Minibinder mutations against a DUF5615 domain-containing protein

The target is a DUF5615 domain-containing protein from Pseudomonadota.

Target sequence: MKPALLVNENFPVPSLRRLRDAGLTVESVQEIMPGASDTAVMAHARQHRLWVVTFDRDYGELVFARGEPAPPAIVYLRQEAYPPARPAELILALLDEPERIAGKFVTVTQRSVRVRDLPAQQKSP

Starting binder: QKKRKKSKKELLAELYDYLVFLKSFKLLIKMFFANGKGGDYEVEFPKKYMKEIKKEAKEEVKKLQ

Co-folded model of the target and the binder:
Amino acid sequence: MKPALLVNENFPVPSLRRLRDAGLTVESVQEIMPGASDTAVMAHARQHRLWVVTFDRDYGELVFARGEPAPPAIVYLRQEAYPPARPAELILALLDEPERIAGKFVTVTQRSVRVRDLPAQQKSP
Amino acid sequence: QKKRKKSKKELLAELYDYLVFLKSFKLLIKMFFANGKGGDYEVEFPKKYMKEIKKEAKEEVKKLQ
């Protein structure tokens, strides 16, 4: 099952187009909630079960250090610059096995992939 | 310096860069999926394979000329 994505505000248009052309459901912060805080972006992603794709290091701090409830997955693309279509290539490669990404905070650098389990949401009946 | 138009040489260099990226990242992802354990972990692409990947990419670009 292919996940639905929420890409952050500065996600390159060529990559957004490439992901949508590949048949993925992709929402864009730039299109639907420009200027929204990271907290608001995460809340929207949780409610709509969207995987967050971001270049912003602050998402890790929010979920691990500050304990904000996490969306179903976060993919953090960490590199100084990407050719405009490169983010889409990275995402498509990771989605070959989406079960390995679900529930995770994934950091992609030029030469590494790091995975951390997203914090479990505590919910008392 | 025209940022809108790209020479053939620039296009071939971009293709080379793309092939190096694609080959190295495909390998990195395969290594990552092979180590799919729970918990926190990291897989790093070994630098020694980069030389071999660059050689392959260069030869593939040469075949397209």

All structures here are computed models of binder and target, and the outcomes are predictions drawn from them, not measurements.

The first candidate combines Y18E, F32H and F45Q, and is predicted to hurt binding. Binder position 18, in the first helix, trades packing and a hydrogen bond with target Glu89 for a salt bridge to Arg86. His32 reaches target Val115 but misses Ile101 and Val113, which phenylalanine covered. Gln45 keeps its predecessor's contacts with target Arg111. Thinner hydrophobic packing may be the cost, though no mutation is isolated. The starting design remains the incumbent.

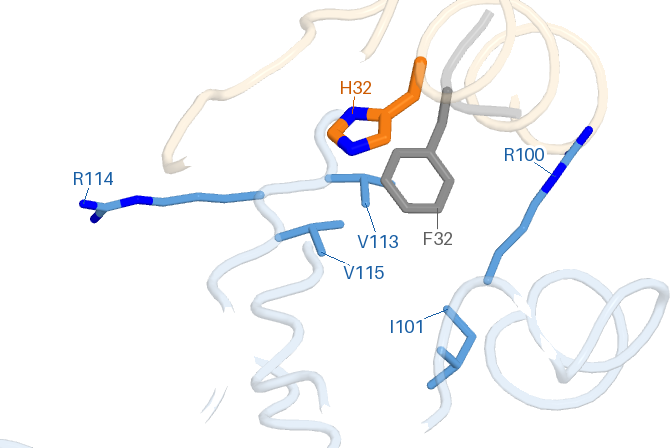
F32H near target Arg100, Ile101, Val113, Arg114 and Val115, with the old side chain gray, the new one orange and the target's residues blue. Each close-up shows one of several predicted models, with close polar atoms joined by dashes; some don't hold up in repeat predictions, and the text doesn't count them.

L28E, G36A and V43T together seem to hurt predicted binding badly, leaving no reliable pose. In the incumbent, helix residue Leu28 rests against target Arg111, Ser112 and Val113, loop residue Gly36 grazes Arg100, and strand residue Val43 pairs with the Val113 backbone. Burying a charge at 28 could be expensive, but that is an inference.

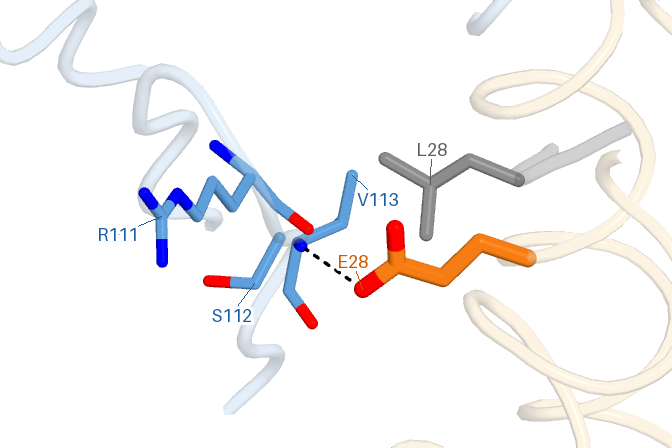
L28E beside target Arg111, Ser112 and Val113.

The pair D40Q and Y41E gives a predicted loss of affinity. In the binder's loop, Asp40 made a salt bridge to target Arg116 and a hydrogen bond to the Asp117 backbone, whereas neutral Gln40 holds no lasting contact. Glu41 preserves backbone pairing with target Val115 but lacks the tyrosine's packing against it. Strand pairing alone apparently cannot replace these side chains.

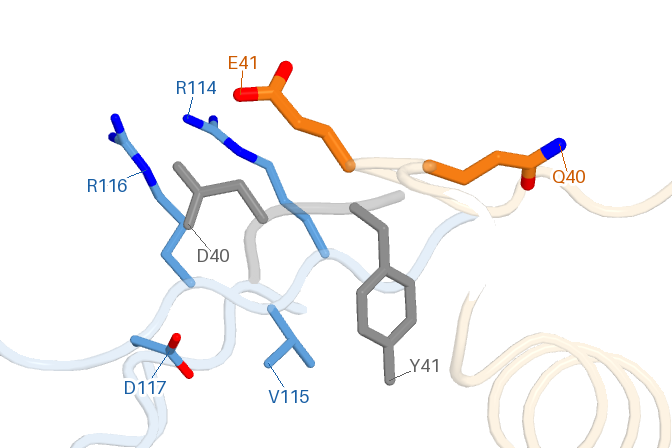
Y41E and D40Q with target Arg114, Val115, Arg116 and Asp117.

If we introduce L28F and E42A, we can expect much looser binding. The complex cannot be placed with confidence. Phenylalanine may crowd the space that binder Leu28 fills against the target strand, while Ala42 is too short to reproduce the glutamate's contacts with target Ser112 and Arg114. Either could contribute.

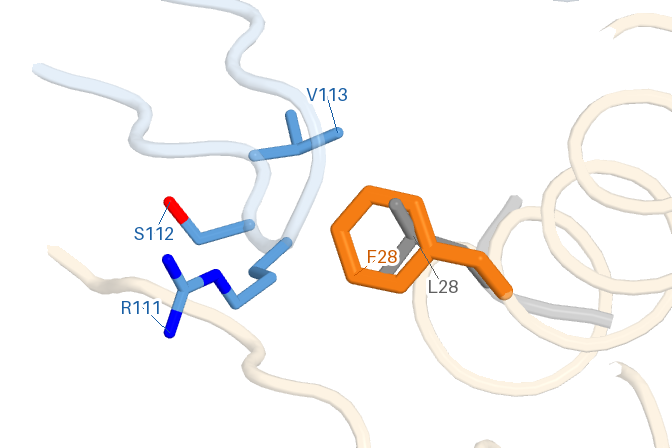
L28F beside target Arg111, Ser112 and Val113.

Now consider V43T alone. It helps predicted binding and becomes the incumbent. Threonine, branched like valine and well suited to a strand, keeps the backbone bond to target Val113. Binder Phe21 and Phe25 pick up target Gln110, while Glu42 lets go of Ser112. These shifts do not clearly explain the gain, but the result suggests that the earlier failure with V43T came from its companions.

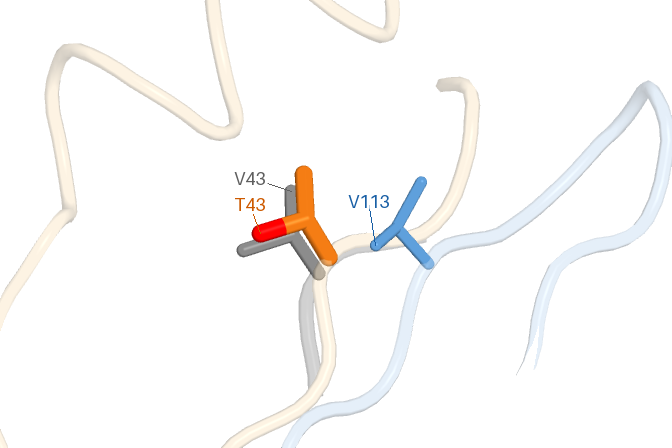
V43T opposite target Val113.

Y18R appears to hurt binding in the model. The binder's new arginine forms a salt bridge with target Glu89, replacing the tyrosine's hydrogen bond and packing, but also approaches the target's own Arg18. Repulsion may offset the bridge. Both charges tried here give up packing on Glu89, which suggests a use for the neutral ring.

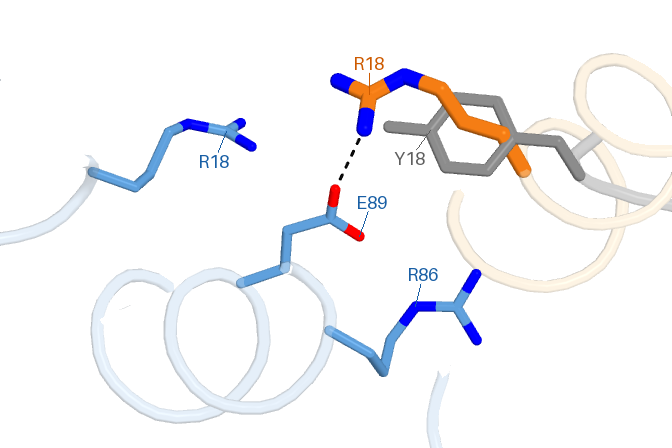
Y18R with target Arg18, Arg86 and Glu89.

With L28S, predicted affinity falls. The binder's short serine makes no persistent contact where leucine covered target Arg111, Ser112 and Val113. Binder Lys26 gains a salt bridge to target Asp96, but Ile29 leaves Ala93 and Phe32 leaves Val113 and Val115. Underfilling this site seems to disturb the helix's fit.

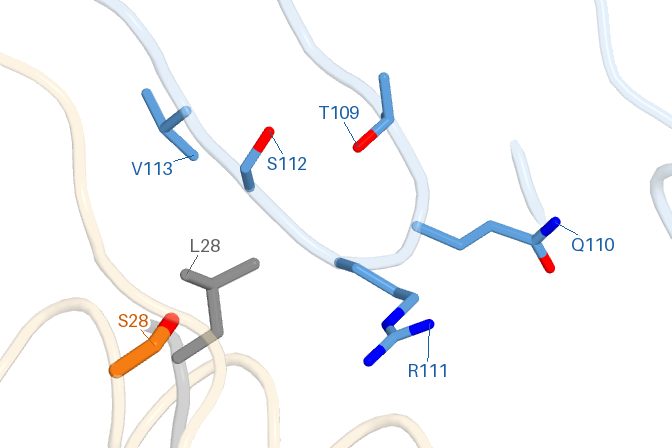
L28S beside target residues Thr109 through Val113.

Introducing L28A and D40T is expected to loosen binding greatly, and no dependable pose emerges. Alanine offers little to replace binder Leu28 against the target strand. Threonine removes the charge of Asp40, which in this incumbent bridges to target Arg114 and lies against Arg116. Two anchors probably weaken at once.

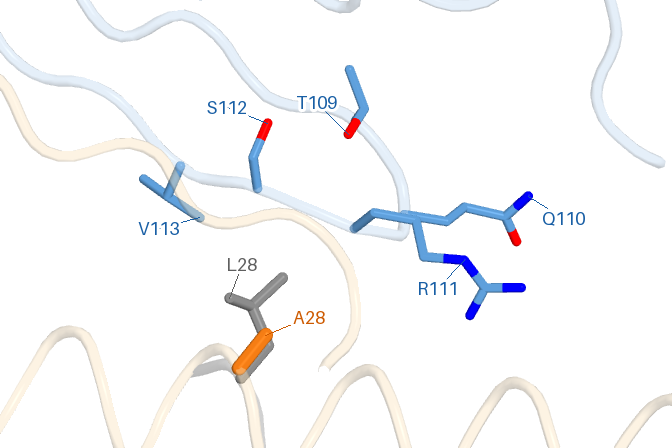
L28A, with the variant laid onto the earlier design's pose, beside target residues Thr109 through Val113.

Next comes L28K, which badly hurts predicted binding. There is no trustworthy pose to inspect, but the mutation stands alone, so the effect belongs to binder position 28. Lysine would bring a long, positively charged side chain into leucine's snug site next to target Arg111, plausibly incurring both burial and repulsion costs.

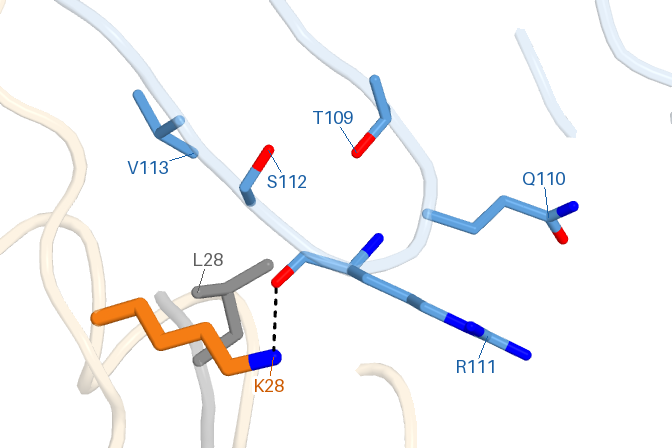
L28K beside target residues Thr109 through Val113.

K37L seems not to matter for predicted binding. The lysine in the binder's loop only brushed target Arg100. Leucine settles against that residue, and its backbone bonds to target Lys104. The added contacts bring no clear benefit, perhaps because they are peripheral, and the incumbent stays.

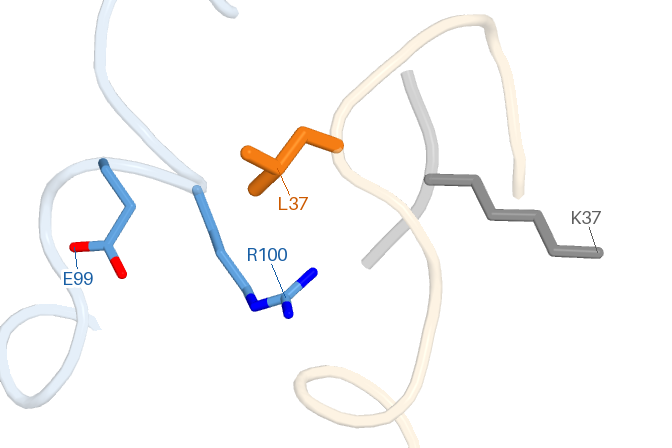
K37L near target Glu99 and Arg100.

The combination F21L, G38R and T43F yields a large predicted loss. Binder Phe21 lay against target Arg86, Leu90 and Gln110, while the smaller leucine merely skims Pro83 and Gln110. Arg38 finds no stable partner where glycine grazed target Lys104, and Phe43 retains the backbone bond to Val113. Binder Phe25 also loses target Ala93 and Val108. Weaker helix packing is a likely cause, though the mutations cannot be separated.

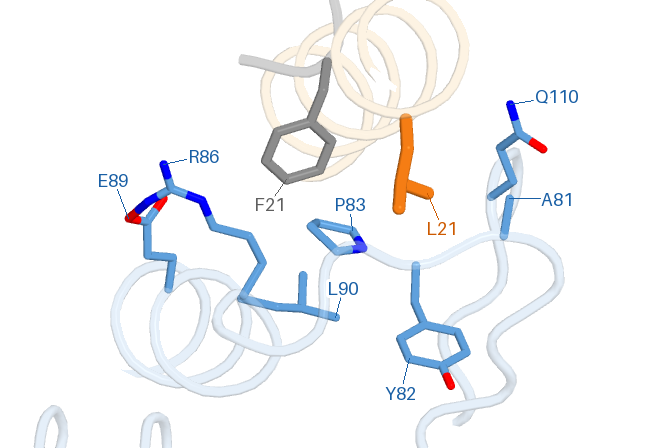
F21L among target Ala81, Tyr82, Pro83, Arg86, Glu89, Leu90 and Gln110.

If we make F25L and I29M, the model predicts tighter binding. Binder Leu25 keeps target Leu90 and Ala93, gives up Val108 and Gln110, and adds Glu89. One helical turn along, Met29 covers target Ala93 and Leu94 as isoleucine did, and Phe32 gains Arg100. Smaller or more flexible hydrophobic side chains may seat the helices together better. Both mutations enter the incumbent, with their separate contributions unknown.

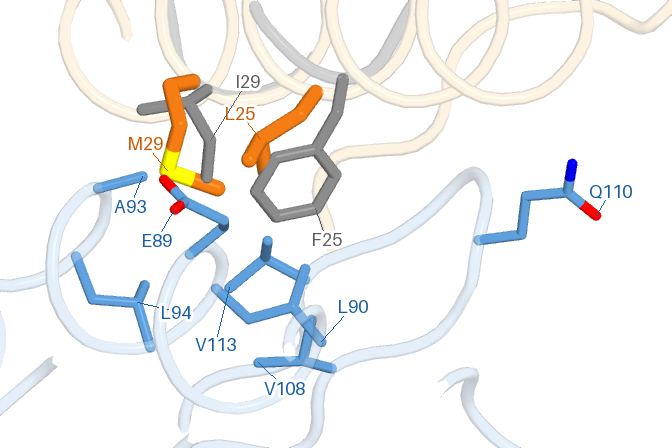
F25L and I29M with target Glu89, Leu90, Ala93, Leu94, Val108, Gln110 and Val113.

Turning to Y41I and P46V, the pair is predicted to hurt binding severely. Binder Ile41 still pairs with the backbone of target Val115, but loses the tyrosine's packing there and its hydrogen bond to Arg100. Val46 lacks even proline's faint contact with target Arg111, and binder Glu44 loses its salt bridge to that arginine. Tyrosine's reach may matter, as may proline's stiffening of the loop.

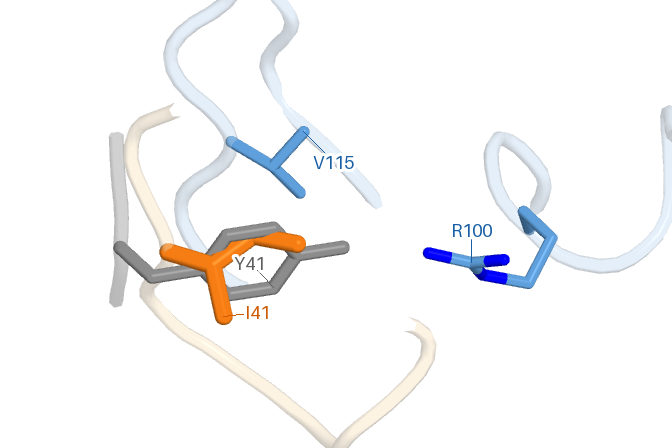
Y41I near target Arg100 and Val115.

M29L, F33H and E44A appear very harmful to modelled binding, and the binder adopts a different pose. Its Leu29 touches target Leu94 and Ile101 in place of Ala93 and Leu94. His33 only grazes target Arg100 and Lys104, where phenylalanine lay across Leu94, Asp96 and Glu97. Ala44 gives up the glutamate's contacts with target Arg111 and Ser112. Losing the nonpolar ring is one plausible cause among several.

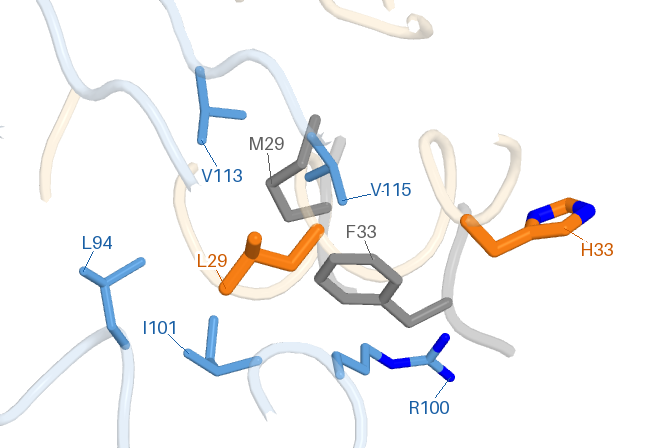
M29L and F33H, with the old binder laid onto the new pose, near target Leu94, Arg100, Ile101, Val113 and Val115.

For N35L, the prediction is a drop in affinity. This residue, late in the binder's first helix, bonds to target Arg100 through its backbone both before and after. Elsewhere, binder Phe32, Glu44 and Met50 lose packing on target Arg100, Arg111 and Gln110, respectively. The local contact does not explain the decline.

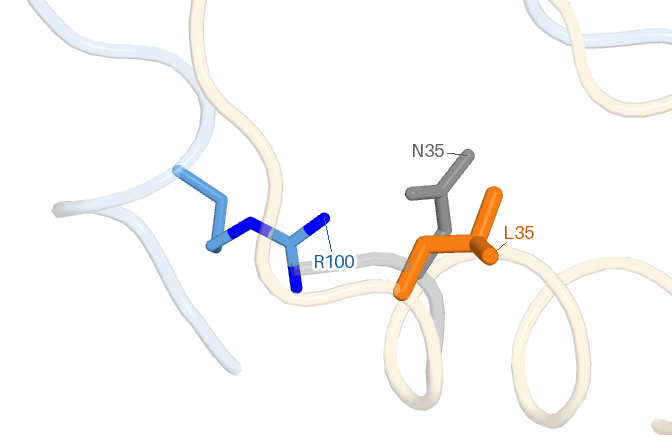
N35L near target Arg100.

If we introduce L28K into the present incumbent, we see much looser predicted binding. Again the model finds no convincing pose, where binder Leu28 had rested on target Arg111, Ser112 and Val113. The changes at binder positions 25 and 29 evidently do not make room for lysine.

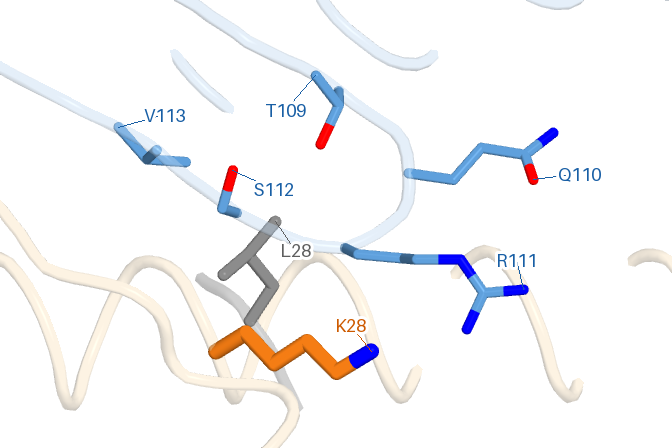
L28K with target Thr109, Gln110, Arg111, Ser112 and Val113.

Take D17E, L28N and E44V together. They help predicted binding and are carried into the incumbent. Binder Asn28 gives up target Val113 but still packs against Arg111 and Ser112, and adds hydrogen bonds to the backbone of Thr109 and Ser112. Neutral and close to leucine in size, it may fill the site while satisfying the strand's polar groups. Val44, a good strand former, keeps packing on target Arg111 and Ser112 without glutamate's salt bridge. Glu17 only brushes target Arg86, to which aspartate bridged, while binder Tyr18 gains contacts with Arg86 and Glu89. The credit belongs to the set.

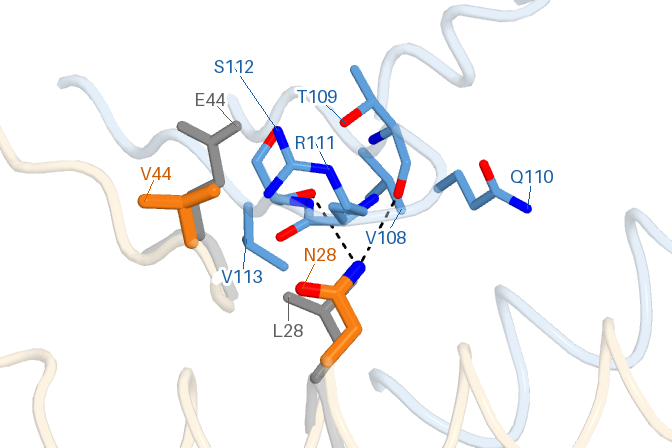
L28N and E44V beside target residues Val108 through Val113.

L25R with E42R seems to hurt predicted binding greatly, leaving the pose uncertain. Arg25 would place a bulky charge where the binder's leucine meets target Glu89, Leu90 and Ala93. Arg42 reverses the charge of a strand residue lying against target Ser112 and Arg114. Charge burial and repulsion are both plausible, and the incumbent stands.

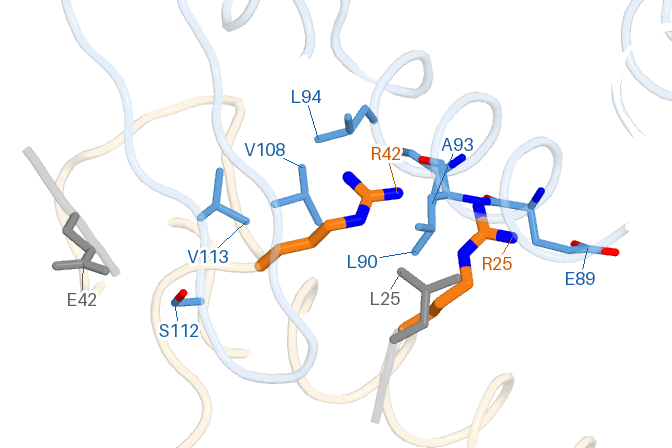
L25R and E42R, with the variant laid onto the earlier design's pose, near target Glu89, Leu90, Ala93, Leu94, Val108, Ser112 and Val113.

The best design overall carries D17E, F25L, L28N, I29M, V43T and E44V. It has a confidently modelled interface and is predicted to bind far better than the start.

Final binder: QKKRKKSKKELLAELYEYLVFLKSLKLNMKMFFANGKGGDYETVFPKKYMKEIKKEAKEEVKKLQ

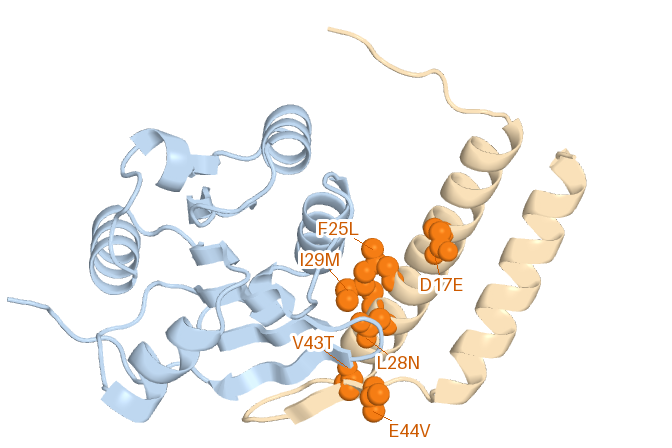
The whole final complex, with the target pale blue, the binder pale orange and side chains that differ from the start as orange spheres.

The predictions favor a binder that lays a largely nonpolar helix face along the target surface from Arg86 to Ile101. That means rings at binder positions 21, 32 and 33, leucine at 25 with methionine at 29, and tyrosine at 18 to meet target Glu89. Binder position 28 appears to want a neutral, medium-sized side chain, either leucine or an asparagine that bonds to the target backbone. Smaller, aromatic and charged replacements all fare poorly there, although only serine and lysine are tested alone.

The models also favor a binder strand paired with the target's Arg111 to Val115 stretch, with tyrosine at 41, threonine at 43 and valine accepted at 44. The best design retains the acidic Asp40 and Glu42 near target Arg116 and Arg114, though their replacements are tested only in combination. The changes to avoid are those that bury charge in the helix face, put positive charge beside the target's arginines, or trade close packing for a salt bridge.